# Substitutions in a minibinder against UPF0342 protein SZO_10960

Our starting design was a 63-residue minibinder that laid its first helix along the helices of its target, with its second helix adding a few contacts. The target was UPF0342 protein SZO_10960 from Streptococcus equi subsp. zooepidemicus.

Target sequence: MSQDIYDYANKLERAVRALPEYRKALEAREEIKADEAASQLFDEFVAVQEKLQGLMQTGQLPTETEQADIQALSQKIEANDLLKGYFNAQQALSIYVNDIERIVFAPLKDLAK

Starting design: MKKELKKKIKFLKSLLFLVKMFAFNYLAENAGEPGAIEYYTKMKGYAEALEELIEKLEKELKQ

Here is the predicted structure of the unmutated complex.
């Protein structure tokens, strides 16, 4: 019954929320919000993310100044335990997300074969 | 030549570090929106290409 598939999806959503990796990411994000220096560094991270997205969309290479900014940002994140913890938790969570995607899409992949 | 190659490798490693974070963070921020999974998949491919490029350049440095 089609209603059963959505019940399984809701159970999966609850299982994801129960993952230690998810809870660690939530906690780390709250810690970043409460820390002025970490919040400012996170804003810098988002700004560089948007800049690089623009460069990739237009096929442009980063300038020497942009390359220096990338290196400085990388070093700042490595030195900030709050951001490092958040992104480490995100990377661990991404493994589950990639595996879930593979499992859920396998039937569709089989249709194409 | 080795000095410039080391400089390039250092930059590419910094970029790879950030690209991995950008990929998943973008997906998290835009979950459920059109194109979010496509962007995430593209960025993962870019990270893989960077890993391969860095590996090749490091082999050249040892020669």
């Amino acid at each position: 019954m089609s209603q059963d598939i959505y019940d399984y999806a809701n159970k999966l959503e609850r299982a994801v929320r129960a993952l230690p990796e998810y809870r660690k990411a939530l906690e780390a994000r709250e810690e970043i919000k409460a820390d002025e220096a970490a919040s400012q560094l996170f804003d810098e991270f988002v700004a560089v993310q948007e800049k690089l997205q623009g460069l990739m969309q237009t096929g442009q290479l980063p300038t020497e100044t942009e390359q220096a900014d990338i290196q400085a940002l990388s070093q700042k994140i490595e030195a900030n335990d709050l951001l490092k913890g958040y992104f480490n938790a995100q990377q661990a969570l991404s493994i589950y997300v990639n595996d879930i995607e593979r499992i859920v899409f396998a039937p569709l992949k089989d249709l194409a074969k | 030549m080795k000095k410039e190659l080391k400089k390039k490798i250092k930059f590419l490693k910094s970029l790879l570090f950030l690209v991995k974070m950008f990929a998943f963070n973008y997906l998290a921020e835009n979950a459920g929106e059109p194109g979010a999974i496509e962007y995430y998949t593209k960025m993962k491919g870019y990270a893989e290409a960077l890993e391969e490029l860095i590996e090749k350049l490091e082999k050249e440095l040892k020669q």

The binder's Phe11, Leu15, Phe17, Leu18, Met21 and Phe22 covered a largely hydrophobic target surface running from Ile70 and Ile77 to Phe45. Its second helix reached the target's Met56, Asn98 and Glu101. Nothing here was measured: all structures and binding effects were predicted by computation. Each mutant was compared with the template, meaning the best design up to that point.

1. We began with L18H and F22Y. In the first helix, Leu18 had rested against target Ile70, Leu73 and Ser74, and Phe22 against target Phe45, Val48, Gln49 and Leu52. In the prediction, the pair appeared severely detrimental to binding. His18 shifted toward target Phe45, and both new residues formed hydrogen bonds, which perhaps could not repay the cost of burying polar groups.

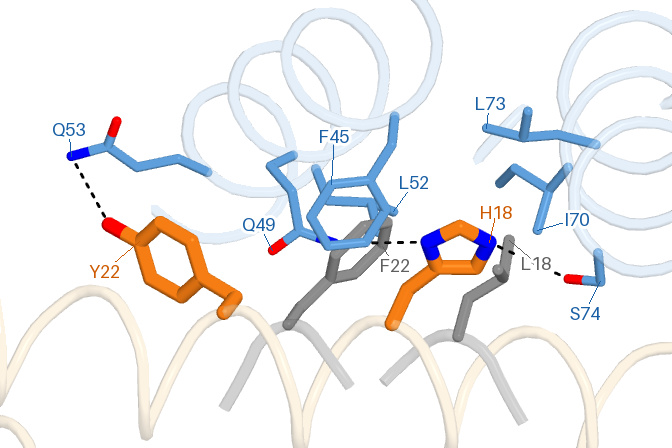
L18H and F22Y, with old side chains gray and new ones orange, near target Phe45, Gln53 and Leu73 in blue. In every panel, a dashed line is a polar contact in that particular model; the discussion ignores those that don't recur across predictions.

2. Next came E29V and K44N. Glu29 had only grazed the target, while Lys44, in the second helix, had a hydrogen bond to target Asn98 and a salt bridge to Glu101. This variant was predicted to bind worse. Val29 made no lasting contact, and Asn44 kept the hydrogen bond but lost the salt bridge, a plausible cost.

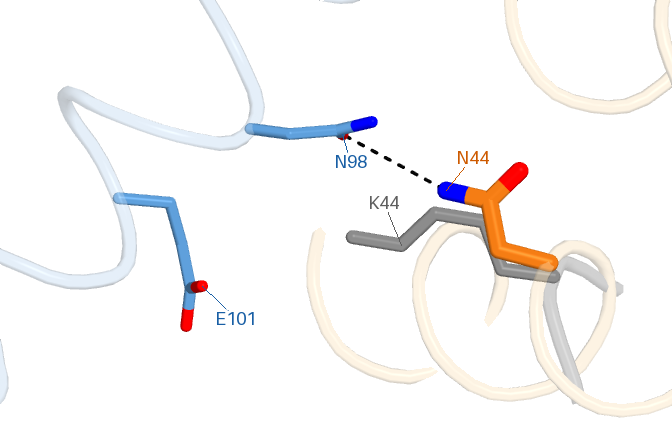
K44N beside target Asn98 and Glu101.

3. K10H changed a first-helix lysine that brushed target Gln71 and Gln75. If it went ahead, the template was expected to remain the better binder. His10 brushed the same residues, and although binder Leu15 left target Ile70, the local contacts offered no clear explanation.

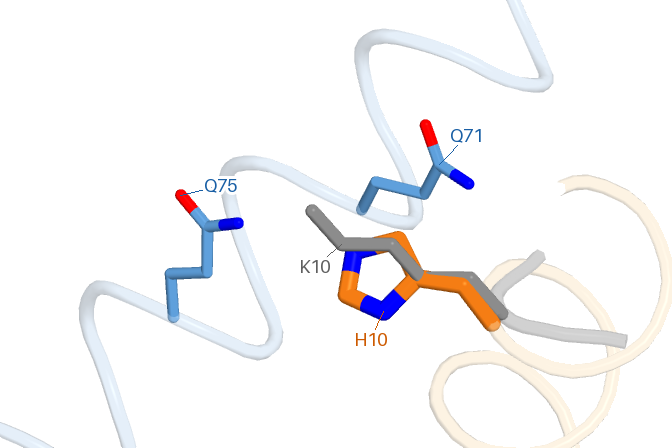
K10H beside target Gln71 and Gln75.

4. F24D replaced a first-helix ring lying across target Gln90, Leu93, Ser94 and Val97. As a result, a little predicted affinity was gained, and this mutant became the template. Asp24 touched target Gln90 and Gln91 and hydrogen-bonded to Ser94, suggesting that a short acceptor suited this partly polar patch.

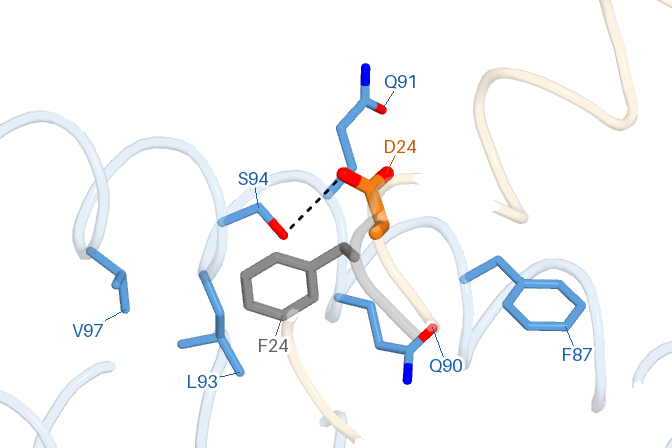
F24D among target Gln90, Gln91, Leu93 and Ser94.

5. M21L came with Y39K. Met21 had sat among target Phe45, Ile77 and Phe87, and Tyr39, in the second helix, against target Gln53. In terms of predicted binding, the pair was an improvement, and both were carried forward. Leu21 retained the two aromatic partners, while Lys39 reached target Gln57 with a backbone hydrogen bond. The less flexible leucine may have been cheaper to immobilize, but neither substitution was tested alone.

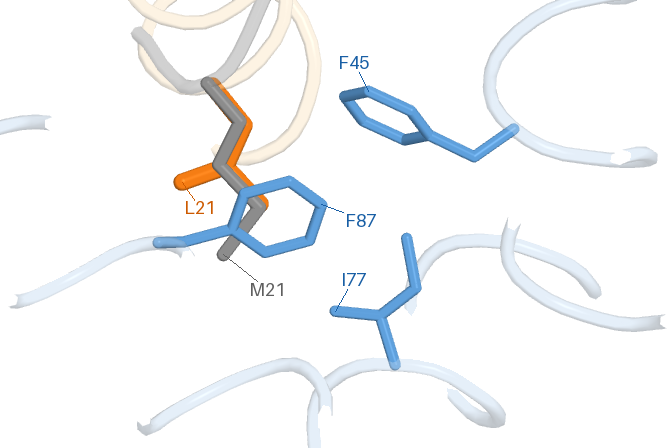
M21L among target Phe45, Ile77 and Phe87.

6. M43L altered a second-helix residue that leaned on target Met56. It appeared inconsequential for computed binding, so the template stayed. Leu43 only skimmed that methionine, but binder Leu15 and Phe22 picked up target Leu52, possibly compensating.

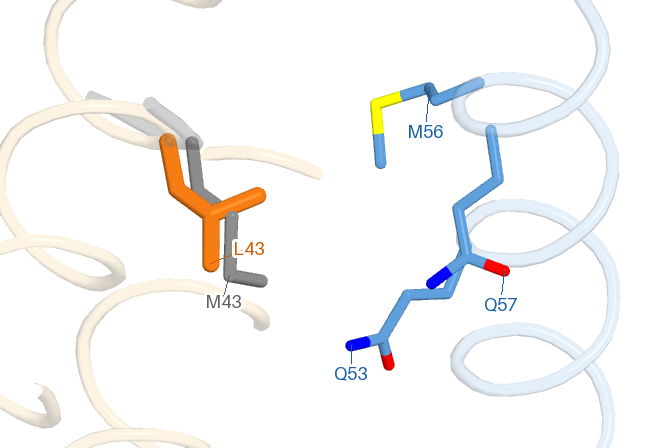
M43L near target Gln53, Met56 and Gln57.

7. M43G removed altogether the same side chain facing target Met56. The variant was predicted to bind about as well, and was not kept. Gly43 hardly reached the target, so the methionine had probably contributed little.

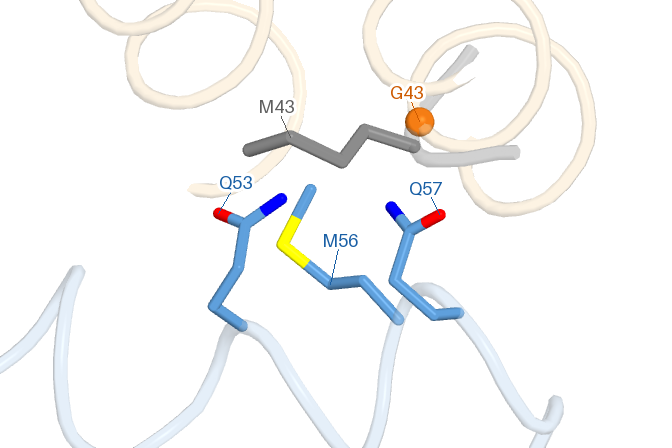
M43G near target Gln53, Met56 and Gln57.

8. This mutant combined K10Q, S14Y, L15M and M43Y. Lys10 had grazed target Gln71 and Ser14 had rested on it, while Leu15 met target Pro62 and Ile70, and Met43 target Met56. With these changes, the template was expected to be the better binder. Gln10 made no steady contact, both tyrosines added hydrogen bonds, and Met15 made only glancing contact. Looser hydrophobic packing may have outweighed the new bonds.

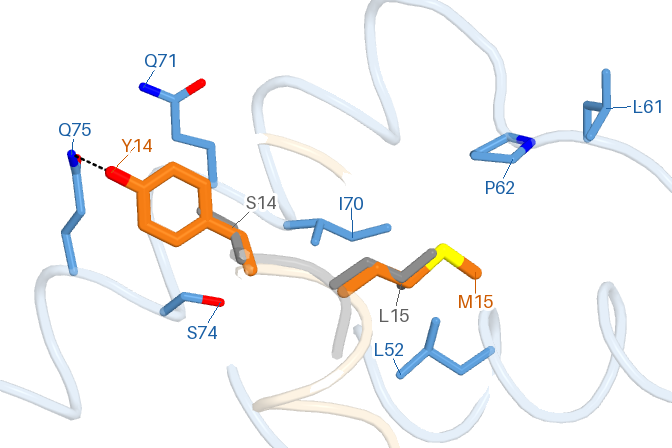
S14Y and L15M near target Pro62, Ile70, Ser74 and Gln75.

9. Then came L21M, E29M, K39F and Y40N. Leu21 had touched target Phe45 and Phe87, Glu29 was peripheral, and Lys39 and Tyr40 hydrogen-bonded to target Gln57 and Asn98, respectively. As a result of these substitutions, predicted affinity was lost. Met21 regained target Ile77, Met29 stayed peripheral and Asn40 kept its bond, but Phe39 lost contact, which may have contributed.

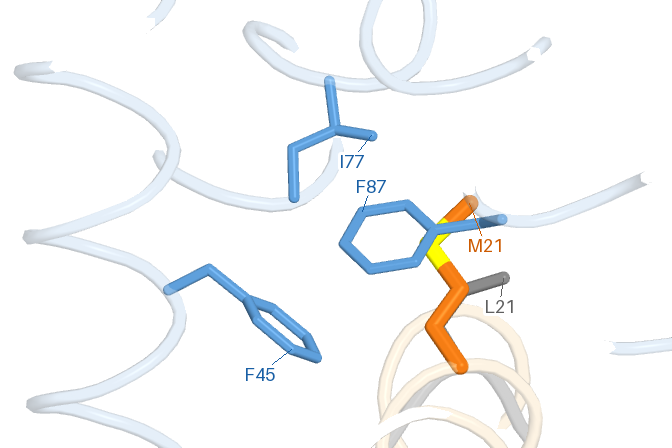
L21M among target Phe45, Ile77 and Phe87.

10. L21Q and D24F changed the leucine beside target Phe45 and Phe87 and the aspartate bonded to target Ser94. In terms of modelled binding, this was a step backward. Gln21 hydrogen-bonded to target Gln91, and Phe24 resumed its original contacts. An amide among aromatic rings and the lost serine bond were both likely costs.

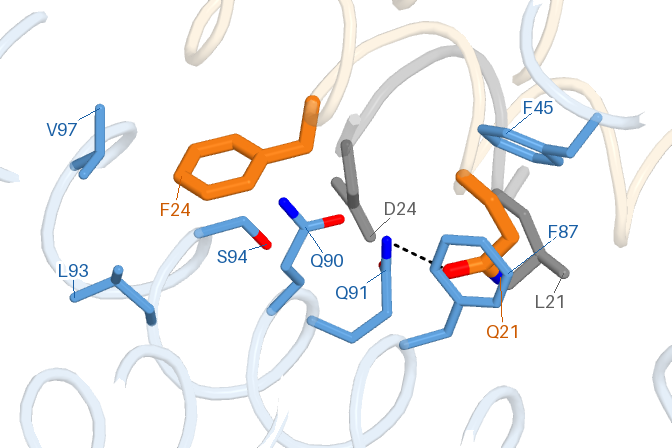
L21Q and D24F near target Phe45, Phe87, Gln91 and Ser94.

11. L18I was paired with N25Y in the first helix. Leu18 had met target Ile70, Leu73 and Ser74, while Asn25 touched target Phe45 and hydrogen-bonded to Gln49 and Gln90. The pair appeared strongly detrimental to predicted binding. Ile18 traded target Ile70 for Leu52, and Tyr25 lay against target Phe42, Phe45 and Val46 without those bonds. Either the altered branching or the lost bonds could have been responsible.

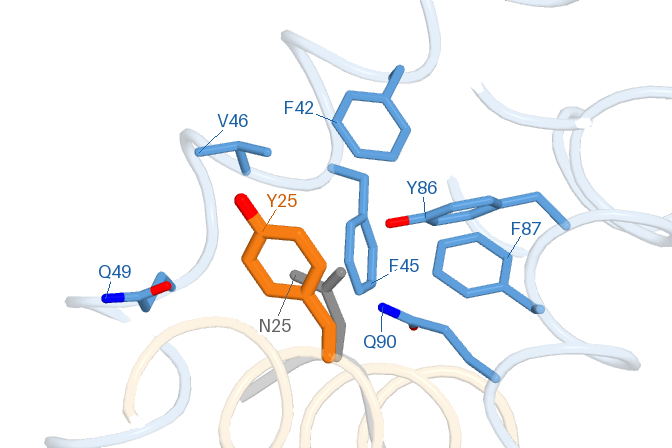
N25Y near target Phe42, Phe45, Gln49 and Gln90.

12. Here the substitutions were F22Y, A28V, M43L and K56E. Phe22 had touched target Phe45, Val48, Gln49 and Met56, the last shared with binder Met43. Ala28, late in the first helix, had grazed target Gln90, and binder Lys56 had no steady partner. The variant was predicted to bind slightly better and became the template. Tyr22 hydrogen-bonded to target Gln53, Val28 reached target Gln90, Leu93 and Ser94, Leu43 kept target Met56, and Glu56 stayed free. The new bond and fuller packing plausibly helped, though neither was isolated.

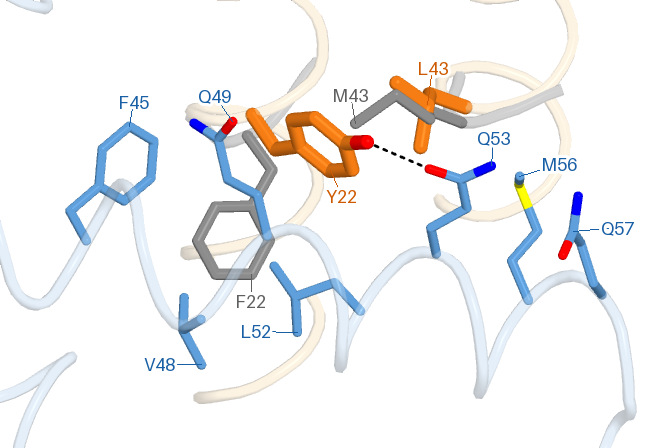
F22Y and M43L near target Gln49, Leu52, Gln53 and Met56.

13. N25V and V28I changed the asparagine bonded to target Gln90 and the valine against target Gln90, Leu93 and Ser94. If they went ahead, the template was expected to stay the better binder. Ile28 kept the same partners, whereas Val25 touched target Phe45 and Phe87 with no hydrogen bond, the likelier loss.

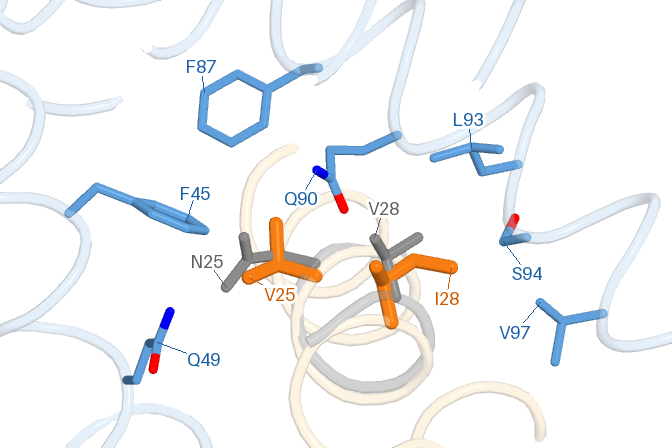
N25V and V28I near target Phe45, Gln90 and Leu93.

14. L18F came with Y46F. Leu18 had nestled against target Ile70, Leu73 and Ser74, and Tyr46, in the second helix, against target Met56. As a result of the pair, computed affinity was lost. Phe46 lost contact, Phe18 shifted toward target Phe45 and Leu52, and binder Tyr22 lost its bond to target Gln53. The larger residue at 18 may have crowded that tyrosine.

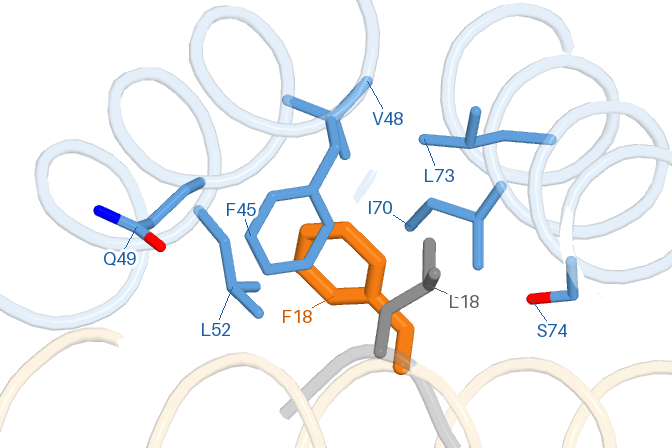
L18F among target Phe45, Leu52, Ile70 and Leu73.

15. Next were F11L and A31Y. Phe11 had covered target Pro62, Gln67, Ile70 and Gln71, and Ala31, in the loop, had touched target Val97. For predicted binding, this was a step back from the template. Tyr31 added a hydrogen bond to target Glu101, but Leu11 no longer reached target Ile70, suggesting that the ring's breadth mattered.

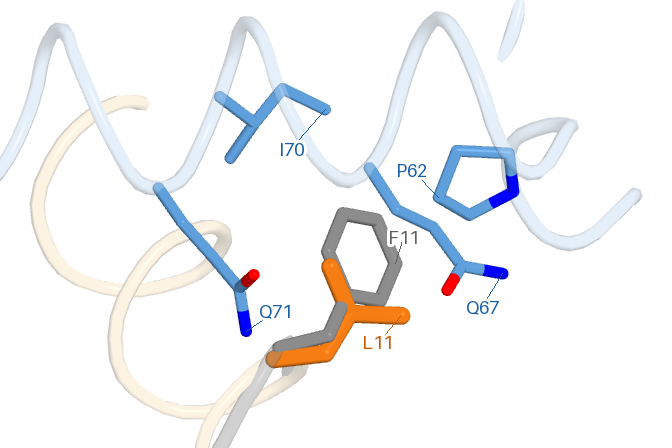
F11L near target Pro62, Gln67, Ile70 and Gln71.

16. This mutant carried L15M, L21Y, D24S and I37Y. Leu15 had met target Ile70, Leu21 the pocket at target Phe45, Asp24 target Ser94, and second-helix Ile37 target Asn98 and Glu101. The set appeared detrimental to modelled binding. Tyr21 and Tyr37 gained hydrogen bonds, but Met15 moved to target Leu52 and Leu55, and Ser24 lacked the aspartate's bond. Those displaced contacts may have been worth more than the new ones.

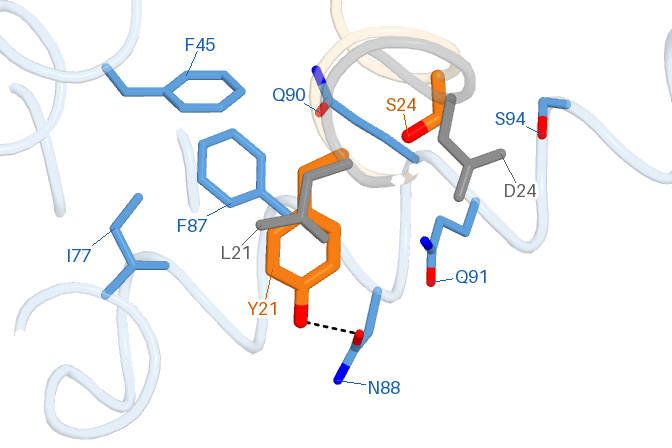
L21Y and D24S near target Phe87, Asn88 and Ser94.

17. F17M, D24L, V28Y and E29I all fell in the first helix. Phe17 had lain on target Ser74, Ile77 and Glu78, Asp24 and Val28 had shared target Gln90 and Ser94, and Glu29 was marginal. The variant was predicted to bind far worse. Met17 kept its partners and Ile29 had none, while Leu24 could not bond to target Ser94, and Tyr28 reached target Ala25. Binder Asn25 also lost target Gln90, so added bulk probably disrupted this polar patch.

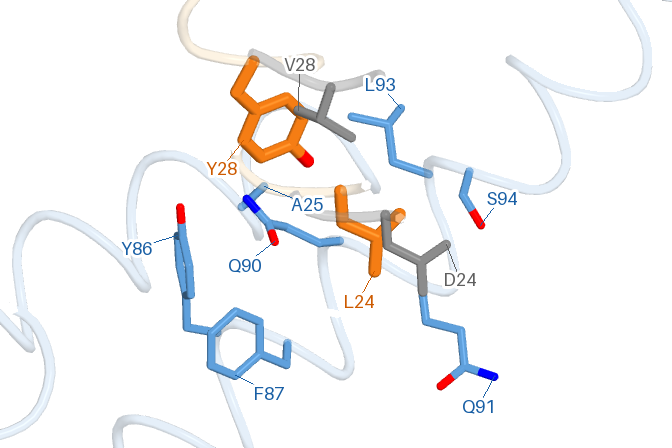
D24L and V28Y near target Ala25, Gln90 and Ser94.

18. S14H enlarged a first-helix residue resting on target Gln71. If it went ahead, the template was expected to be roughly matched as a binder, and it was not kept. His14 added target Gln75 and a hydrogen bond to Ser74, perhaps offset by binder Phe11 leaving target Gln71.

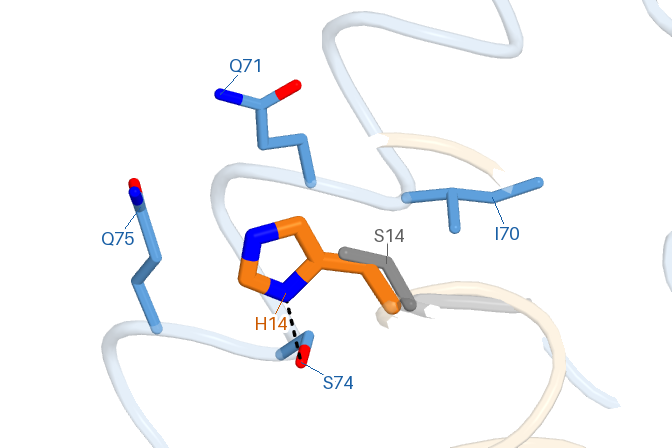
S14H near target Gln71, Ser74 and Gln75.

19. Y46F alone removed the hydroxyl from the ring against target Met56. Predicted affinity was neither gained nor lost to any clear extent, and the template stood. Phe46 kept the contact, so the hydroxyl seemed dispensable, pointing to L18F as the main liability in mutant 14.

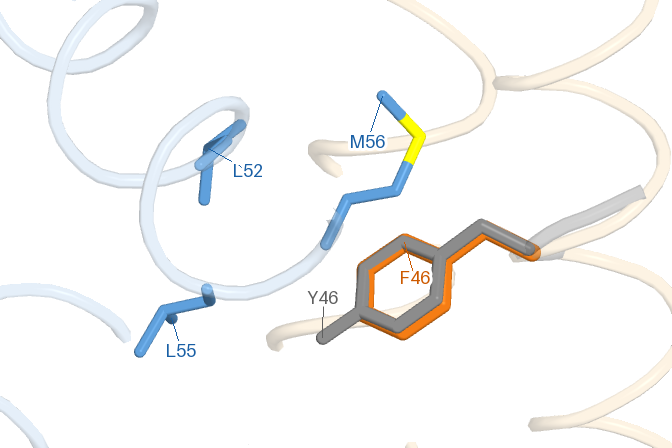
Y46F near target Leu52, Leu55 and Met56.

The best design overall was mutant 12, carrying M21L, F22Y, F24D, A28V, Y39K, M43L and K56E. It was predicted to bind far better than the start, with a confidently modelled interface.

Final design: MKKELKKKIKFLKSLLFLVKLYADNYLVENAGEPGAIEKYTKLKGYAEALEELIEELEKELKQ

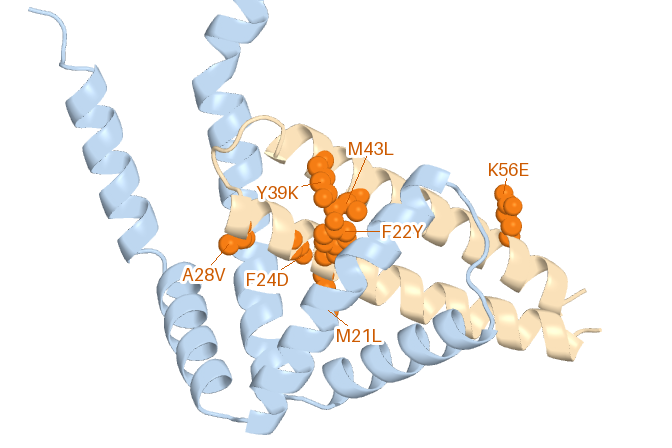
The final complex, with the target pale blue, the binder pale orange and side chains that differ from the start as orange spheres.

So what did this target want? The predictions favored a hydrophobic stripe on the binder's first helix, with Phe11, Leu15, Phe17, Leu18 and Leu21 covering target Ile70, Leu73, Ile77, Phe45 and Phe87. Beside it they favored hydrogen bonds from binder Tyr22, Asp24 and Asn25 to target Gln53, Ser94 and Gln90, respectively, and a compact Val28. Of the retained substitutions, only F24D showed a benefit on its own, and a slight one.

The predictions tolerated changes at binder positions 14, 43 and 46. They disfavored mutants that replaced Leu15 or Leu18, put polar residues at 21, or removed the polar contacts of Asp24, Asn25 or Lys44, although that evidence came from combined substitutions. Above all, they argued against buying extra hydrogen bonds at the expense of the hydrophobic stripe.